# Side chains along a shared strand: a minibinder for xanthine-guanine phosphoribosyltransferase

The residue that catches the eye at this site is a target leucine just past the end of a strand. Its backbone hydrogen-bonds to the binder, while its side chain lies among the binder's hydrophobic residues. It belongs to xanthine-guanine phosphoribosyltransferase from Firehammervirus, and the partner is a 69-residue minibinder.

Target sequence: MSTIKLTWNDIHQALHNLTNEVDLKNFDCILTPNRGGLIITGMLQYLQDIKLPVCVINDSGVINIQNYKKILFLDDINDTSKTIFKIQKVFNGLITFKTLFERYNSPFKTETINIILNDAWLIFPWDVEPEVLNLRK

Starting binder sequence: NNYPVTEAEKREIEEIARGILKHFARLFDPRKYTLNVFVSKAVNKNKIKKIREAFAMLSGEIRVQIIVL

This is the structural model for those sequences.
Amino acid sequence: MSTIKLTWNDIHQALHNLTNEVDLKNFDCILTPNRGGLIITGMLQYLQDIKLPVCVINDSGVINIQNYKKILFLDDINDTSKTIFKIQKVFNGLITFKTLFERYNSPFKTETINIILNDAWLIFPWDVEPEVLNLRK
Amino acid sequence: NNYPVTEAEKREIEEIARGILKHFARLFDPRKYTLNVFVSKAVNKNKIKKIREAFAMLSGEIRVQIIVL
Repeated sequence: MSTIKLTWNDIHQALHNLTNEVDLKNFDCILTPNRGGLIITGMLQYLQDIKLPVCVINDSGVINIQNYKKILFLDDINDTSKTIFKIQKVFNGLITFKTLFERYNSPFKTETINIILNDAWLIFPWDVEPEVLNLRK
Repeated sequence: NNYPVTEAEKREIEEIARGILKHFARLFDPRKYTLNVFVSKAVNKNKIKKIREAFAMLSGEIRVQIIVL
């Protein structure tokens, strides 16, 4: 299995496209997994200068979103769609699903224009080993 | 990394490209957005060439960027 090591420049290029696809003014809250999804959320909110309530998915995250009508899901990649299916299993409302990247054969299709055309393993720039981070300090 | 692409592989590439282009066309105005397709540089160079050719042949008015990482 091959790997793709994404740089911050790759992220900025993909995010430039994402910020043109979505207008945060149309939504009441952002729903995101912890980790890469939260990073994308912060970058998009900064770029559009809009702050929304952010609901992070966890064991009790479903209760936190039931009072919102226009929910935007954000994540770094849609590959197996397991997170999306998990949300759909526990929440019956309407959610707009967007990710920064989507694998061409993902079982759930989001509104995403950055398509990964093979089975390569993605390594994001925030997937930094603790040892590397300490050495750079 | 230079081995030939089979006819079966070529047909699979074209079918995948059609699916991607059809999905993009349903959701995005091609005058406003560009489709970005990311491929690992570890993929066979002949296969990357066939991927570029398939999208060039099938894209119509959709602008497609093939990004090799």

That leucine is Leu117. The binder's first strand runs alongside the target from Ile113 to Leu117, pairing backbone to backbone. The binder's first helix and the following loop cover target Tyr104 and the stretch from Lys109 to Ile113, and its second helix reaches Leu117.

Each candidate is built on the working design, the best so far, and compared with it. All structures and binding changes here are computed predictions, and none has been confirmed by measurement.

## Candidate 1: I16F+Y33T+A42L

Let's talk about I16F+Y33T+A42L, which is predicted to hurt binding. In the starting binder, Ile16 rests against target Tyr104, and Ala42 grazes target Ser2. Binder Tyr33 lies over target Asn20 and Glu21, hydrogen-bonding to the backbone of the former. Threonine is probably too short to do the same, but the variant cannot be placed reliably and no replacement is tested alone. The starting design stays.

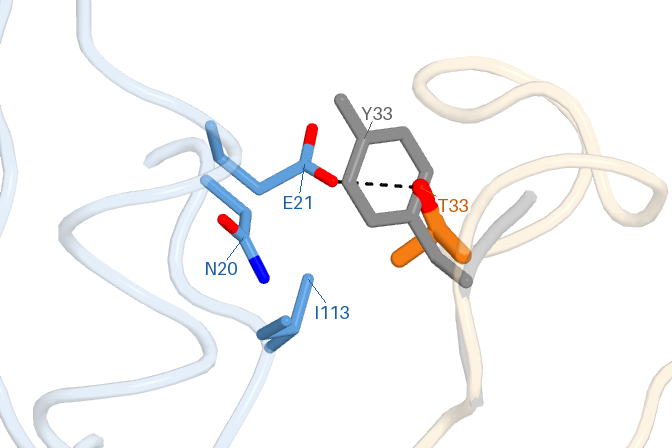
Y33T beside target Asn20, Glu21 and Ile113, with the old side chain in gray, the new one in orange and target residues in blue. These views use one predicted model apiece and draw its polar contacts as dashes; the discussion ignores those that don't recur across predictions.

## Candidate 2: H23T

The H23T variant's engagement with the target is predicted to fade. His23, on the binder's first helix, touches target Lys109 and hydrogen-bonds to the backbone of Thr110. A shorter side chain may lose that bond at some cost in this background, though there is no trustworthy model of the variant to check. The working design keeps histidine.

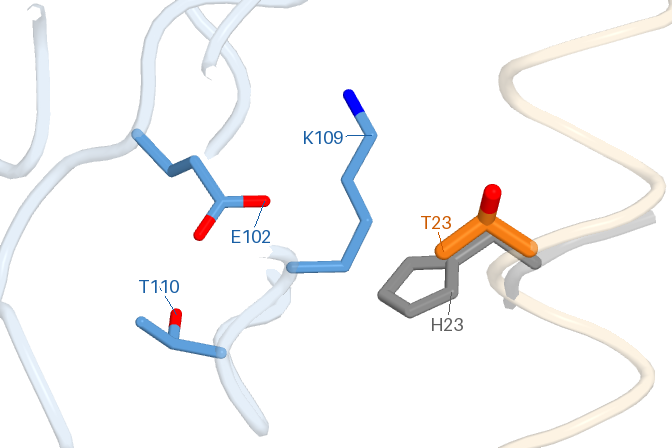
H23T near target Glu102, Lys109 and Thr110.

## Candidate 3: F28V+V39A

Predicted binding after F28V+V39A is weaker. Binder Phe28 reaches from a loop to target Glu21, Glu111, Thr112 and Ile113, while binder Val39 meets target Leu117. Both replacements remove hydrophobic bulk, so poorer packing is a reasonable guess. The new arrangement is uncertain, and neither is kept.

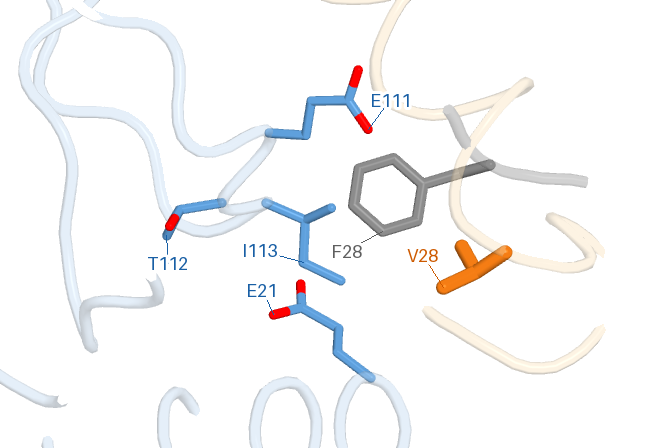
F28V among target Glu21, Glu111, Thr112 and Ile113.

## Candidate 4: N36R

Assuming the binder acquires N36R, the complex is expected to be far more stable. Asn36, on the binder's first strand, pairs with the backbone of target Ile113 and Ile115 and hydrogen-bonds to Asn114. Arginine preserves all of this and adds a hydrogen bond to Gln13 on a target helix. Its length and branched polar tip seem to let it bridge helix and strand.

Farther along, binder Ser40 gains hydrogen bonds with target Thr3 and Asn118, and binder Val43 settles against Asn118, suggesting that the whole strand seats better. This becomes the working design.

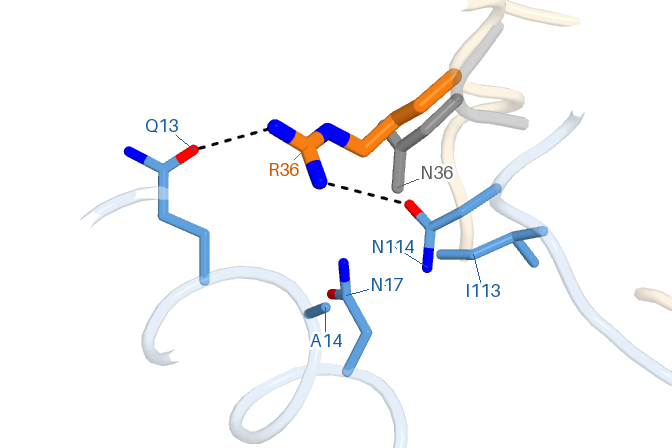
N36R with target Gln13, Asn17, Ile113 and Asn114.

## Candidate 5: F24M+V37Y+I51F

Introducing F24M+V37Y+I51F sharply decreases the predicted affinity. Binder Phe24 covers target Ile113, and binder Val37 and Ile51 both touch target Leu117. Aromatic rings might crowd that leucine, or methionine might cover Ile113 less well. Without a dependable structure these explanations remain open, and the candidate is dropped.

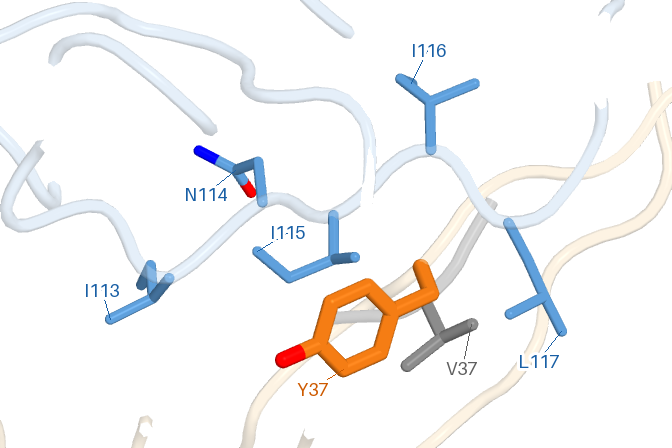
V37Y, with the variant laid onto the earlier design's pose, beside target Ile113 through Leu117.

## Candidate 6: L35F

Now consider L35F, which is predicted to hurt binding badly. Leu35, on the binder's first strand, only brushes target Ile113 and Ile115, and the variant has no well-defined placement. Such light contacts do not explain so large a loss, although a rigid ring could disturb the binder's own packing. Leucine stays.

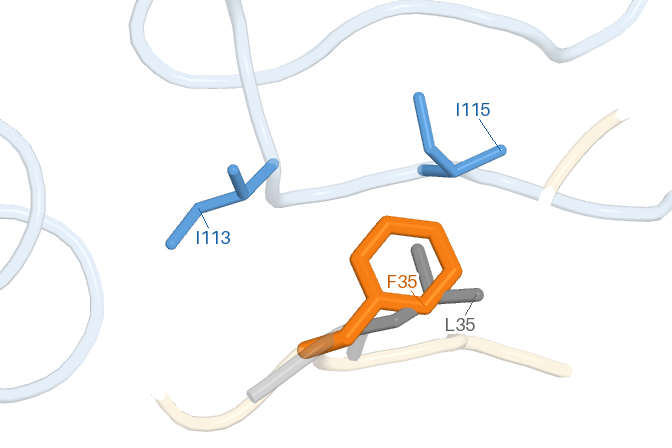
L35F next to target Ile113 and Ile115.

## Candidate 7: S40Q

The S40Q variant's modelled engagement with the target fades steeply. Binder Ser40 touches target Ile4, hydrogen-bonds to the backbone of Thr3, and uses its own backbone to bond with target Asn118. Glutamine keeps the Ile4 and Asn118 interactions, but exchanges the Thr3 bond for one with target Ser2. It also leans against Asn118, which binder Val43 no longer contacts. This spot appears to suit a small side chain, and serine is retained.

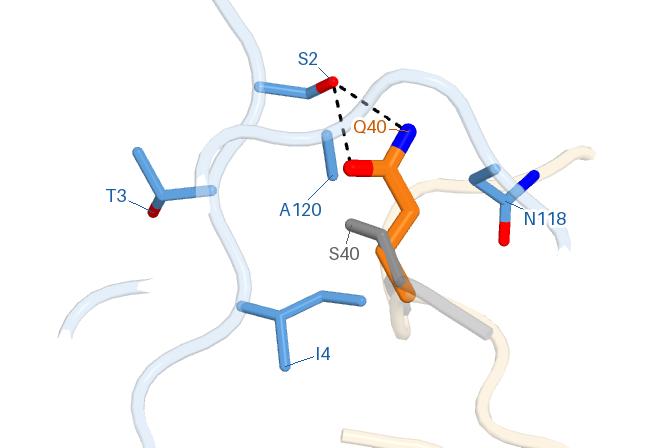
S40Q with target Ser2, Thr3, Ile4 and Asn118.

## Candidate 8: R36F+V39W

Binding after R36F+V39W is computed to be much weaker. Phenylalanine cannot reproduce the side-chain hydrogen bonds from binder Arg36 to target Gln13 and Asn114. Tryptophan, meanwhile, adds considerable bulk where binder Val39 meets target Leu117. Either could be responsible, and the modelled complex is too uncertain to say. Both are discarded.

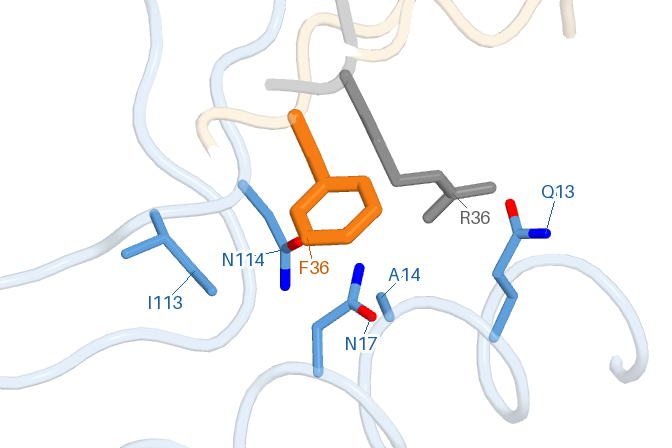
R36F near target Gln13, Asn17 and Asn114.

## Candidate 9: H23Y+F55M

If the binder acquires H23Y+F55M, the complex is predicted to be far less stable. In the working design, His23 contacts target Lys109, and Phe55 on the second helix just reaches target Leu117. Tyrosine may be too large, or methionine may support the helix poorly, but the variant's geometry is unresolved. The working design is unchanged.

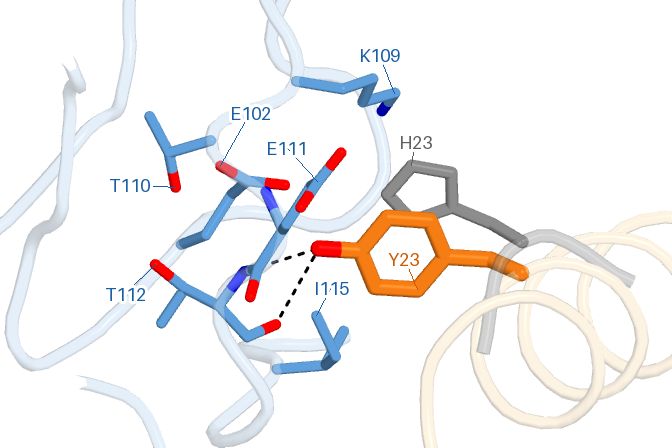
H23Y beside target Glu102 and the loop from Lys109 to Thr112.

## Candidate 10: R36F

Introducing R36F alone greatly decreases the computed affinity. The backbone pairing with target Ile113 and Ile115 survives, and the ring lies against target Asn17 and Ile113. However, the hydrogen bonds to target Gln13 and Asn114 disappear, as do the contacts that binder Ser40 and Val43 gained in candidate 4. Hydrophobic contact seems a poor substitute in this amide-rich patch. R36F is thus damaging even without V39W, and arginine stays.

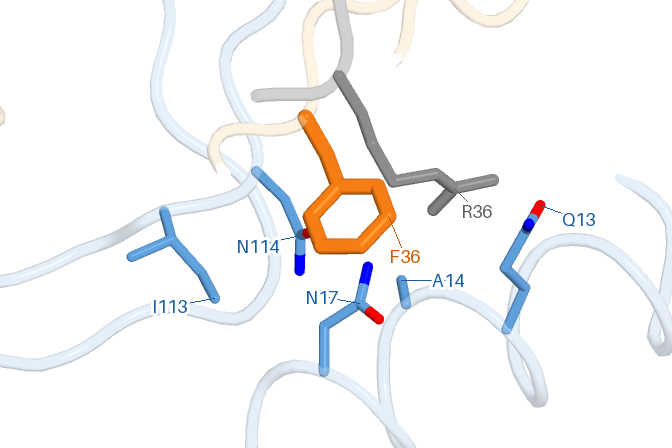
R36F with target Gln13, Ala14, Asn17, Ile113 and Asn114.

## Candidate 11: R36E

Let's turn to R36E, which is expected to hurt binding severely. Glutamate finds a hydrogen bond to target Asn17, but loses those to Gln13 and Asn114 and the backbone pairing with Ile113. Binder Phe24 also leaves Ile113, and binder Ser40 loses its hydrogen bonds. Polarity alone is apparently insufficient: arginine has greater reach and donates hydrogen bonds, whereas a carboxylate accepts them. The replacement is dropped.

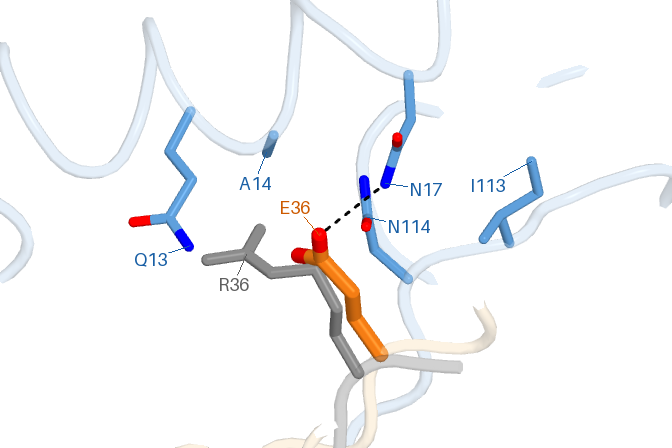
R36E among target Gln13, Asn17, Ile113 and Asn114.

## Candidate 12: I20V+F38W

The I20V+F38W variant's engagement with the target is predicted to intensify. Phe38, on the binder's paired strand, sits against target Leu6, Phe101, Asn114 and Ile116. Tryptophan holds these contacts and the backbone pairing, extends to target Asp10, and hydrogen-bonds to Asn114, presumably through its ring NH. On the binder's first helix, Val20 retains the contact with target Ile115 but gives up Tyr104.

Elsewhere, binder Ile16 and Phe55 close onto target Leu117, and binder Arg36 gains a bond to target Asn17. The larger ring is a tempting explanation, but the replacements arrive together, and both enter the working design.

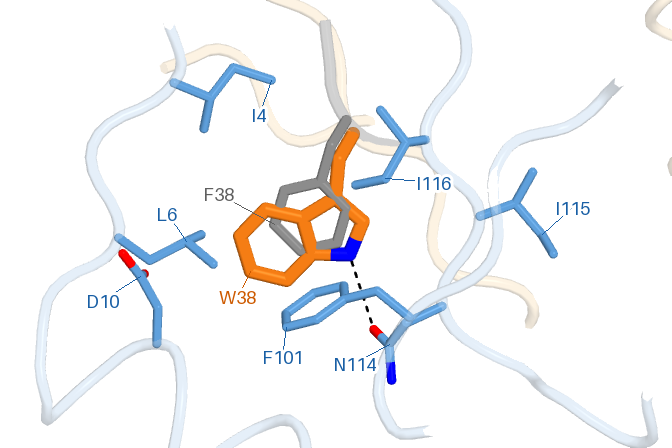
F38W with target Leu6, Asp10, Phe101, Asn114 and Ile116.

## Candidate 13: F55Y

Modelled binding after F55Y is much weaker. Binder Phe55 rests against target Leu117, whereas tyrosine scarcely reaches it. Binder Ile16 also loses Leu117, and the backbone of binder Ser40 loses its bond to target Asn118. The added hydroxyl probably fits poorly in this hydrophobic cluster and shifts its neighbours. Phenylalanine remains.

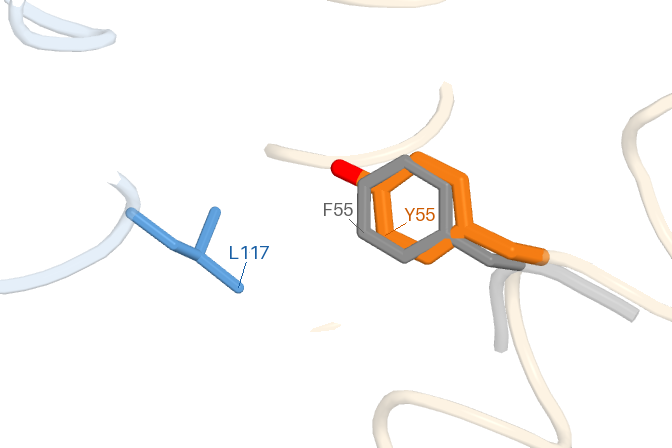
F55Y beside target Leu117.

## Candidate 14: H23T+I51V

Assuming the binder takes on H23T+I51V, the complex is predicted to be more stable. Binder Thr23 still touches target Lys109 but lacks histidine's bond to Thr110, and binder Val51 still meets target Leu117. Binder Leu69 picks up target Leu6 as binder Trp38 lets it go, while binder Leu27 and Phe55 lose target Glu111 and Leu117, respectively.

These contacts do not readily explain the gain. Since H23T alone is unfavorable in candidate 2, either I51V outweighs it or the altered background changes its effect. Both are carried forward.

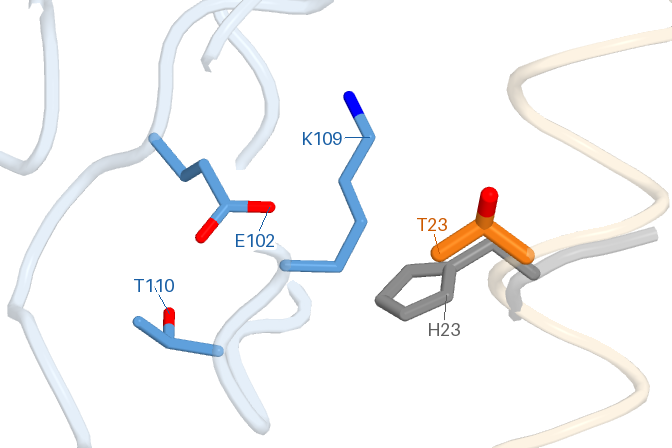
H23T with target Glu102, Lys109 and Thr110.

## Candidate 15: W38F

Introducing W38F strongly decreases the predicted affinity. Binder Trp38 contacts target Asp10, Phe101, Asn114 and Ile116, and phenylalanine cannot supply its side-chain hydrogen bond to Asn114. Yet phenylalanine serves in earlier working designs, so the penalty probably depends on the surrounding sequence. No reliable placement shows how, and the replacement is set aside.

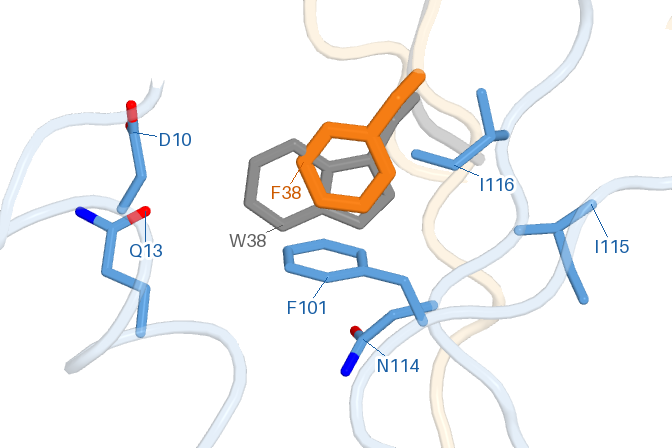
W38F near target Asp10, Phe101, Asn114 and Ile116.

## Candidate 16: R26I+W38F

Take R26I+W38F next: it is predicted to hurt binding greatly. Arg26, on the binder's first helix, makes only glancing contact with target Lys109, and how the variant docks is unclear. Candidate 15 shows that W38F alone suffices for a large loss in this background, and R26I does not rescue it. Neither is adopted.

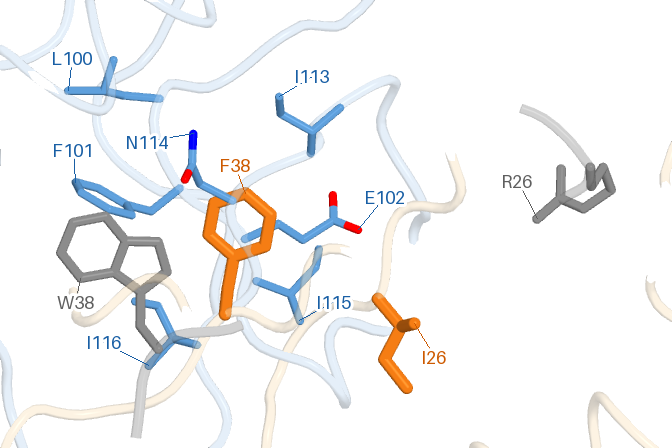
The R26I+W38F variant laid onto the earlier design's pose, with target Phe101, Asn114 and Ile116.

## Candidate 17: F28W+S40T

The F28W+S40T variant's computed engagement with the target fades markedly. Binder Trp28 keeps phenylalanine's contacts with target Glu111, Thr112 and Ile113 and adds Glu21. Binder Thr40 preserves serine's interactions and presses against target Asn118, while binder Arg36 gains packing with target Asn17. The added contacts do not account for the loss, and the extra bulk may introduce strain at either position. The working design stands.

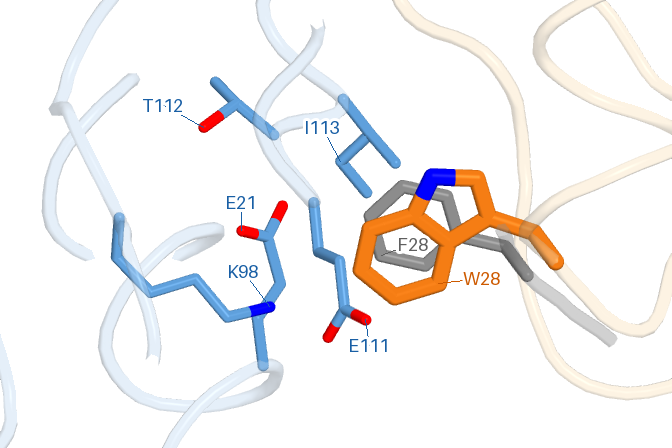
F28W among target Glu21, Glu111, Thr112 and Ile113.

## Candidate 18: W38N

Binding after W38N is expected to be far weaker. Asparagine can form hydrogen bonds, but it lacks the broad face that binder Trp38 presents to target Phe101 and Ile116. Loss of aromatic packing is a plausible cause, though the variant yields no credible arrangement to inspect. It is not kept.

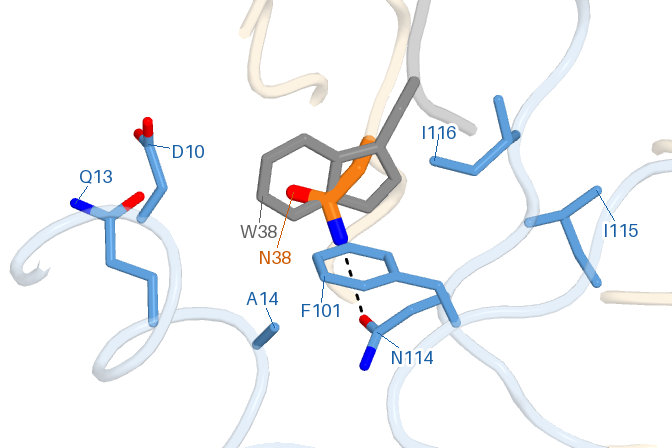
W38N beside target Asp10, Phe101, Asn114 and Ile116.

## Candidate 19: W38F+V43T+V51I

If the binder acquires W38F+V43T+V51I, the modelled complex is more stable. Where Val43 in a binder loop only skims target Asn118, threonine offers a similar shape with a hydroxyl and forms a hydrogen bond. Binder Phe38 keeps the backbone pairing and lies against target Phe101, Asn114 and Ile116, giving up Asp10 and the hydrogen bond to Asn114. Binder Ile51 meets target Leu117, as valine does.

Binder Leu27 and Phe28 regain target Glu111 and Glu21, respectively, and binder Tyr33 again bonds to the backbone of target Asn20. In exchange, binder Arg36 loses its bond to target Asn17, and binder Leu69 leaves target Leu6. Since W38F alone is strongly unfavorable in this background, V43T, V51I or both must compensate. All three are kept.

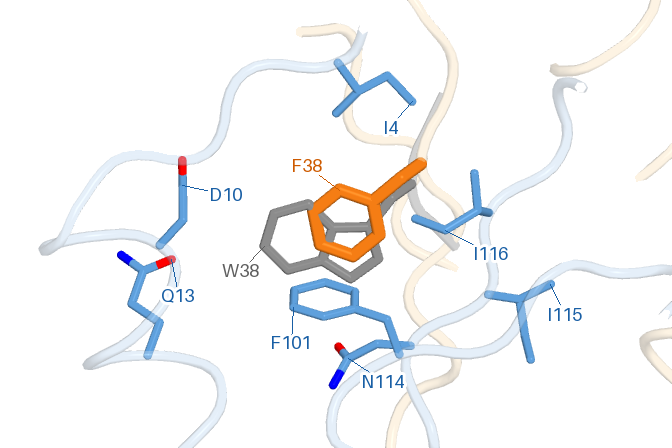
W38F with target Ile4, Asp10, Phe101, Asn114 and Ile116.

## The resulting design

Candidate 19 ranks best overall, with a confidently modelled interface and far better predicted binding than the start. Binder positions 38 and 51 have returned to their starting residues, so the net difference is I20V+H23T+N36R+V43T.

Final binder sequence: NNYPVTEAEKREIEEIARGVLKTFARLFDPRKYTLRVFVSKATNKNKIKKIREAFAMLSGEIRVQIIVL

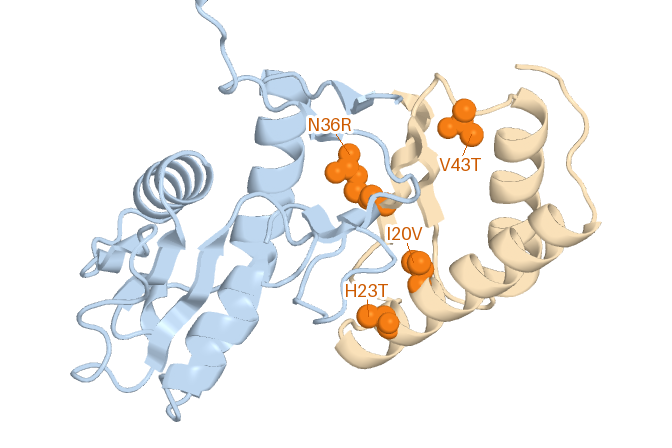
The whole final complex, with the target in pale blue, the binder in pale orange and side chains that differ from the start as orange spheres.

## What this target wants from a binder

The predictions favor a binder strand paired with the backbone of target Ile113, Ile115 and Leu117. The clearest preference is for arginine at binder position 36, a long hydrogen-bond donor that reaches target Gln13 and Asn114. Binder position 38 calls for an aromatic ring against target Phe101 and Ile116, with the choice of phenylalanine or tryptophan depending on the rest of the sequence. A small serine suits binder position 40. Binder Thr43, bonded to target Asn118, is supported only in combination with other replacements, as are binder Val20 and Thr23.

Around the strand, the models favor closely fitted hydrophobic side chains: binder Ile16, Val37, Val39, Ile51 and Phe55 around target Leu117, and binder Phe24 and Phe28 over target Ile113. On the binder, they argue against phenylalanine or glutamate at 36, asparagine at 38, glutamine at 40, phenylalanine at 35 and tyrosine at 55. Large rings at binder positions 37, 39 and 51 also look risky, though they appear only in combined replacements.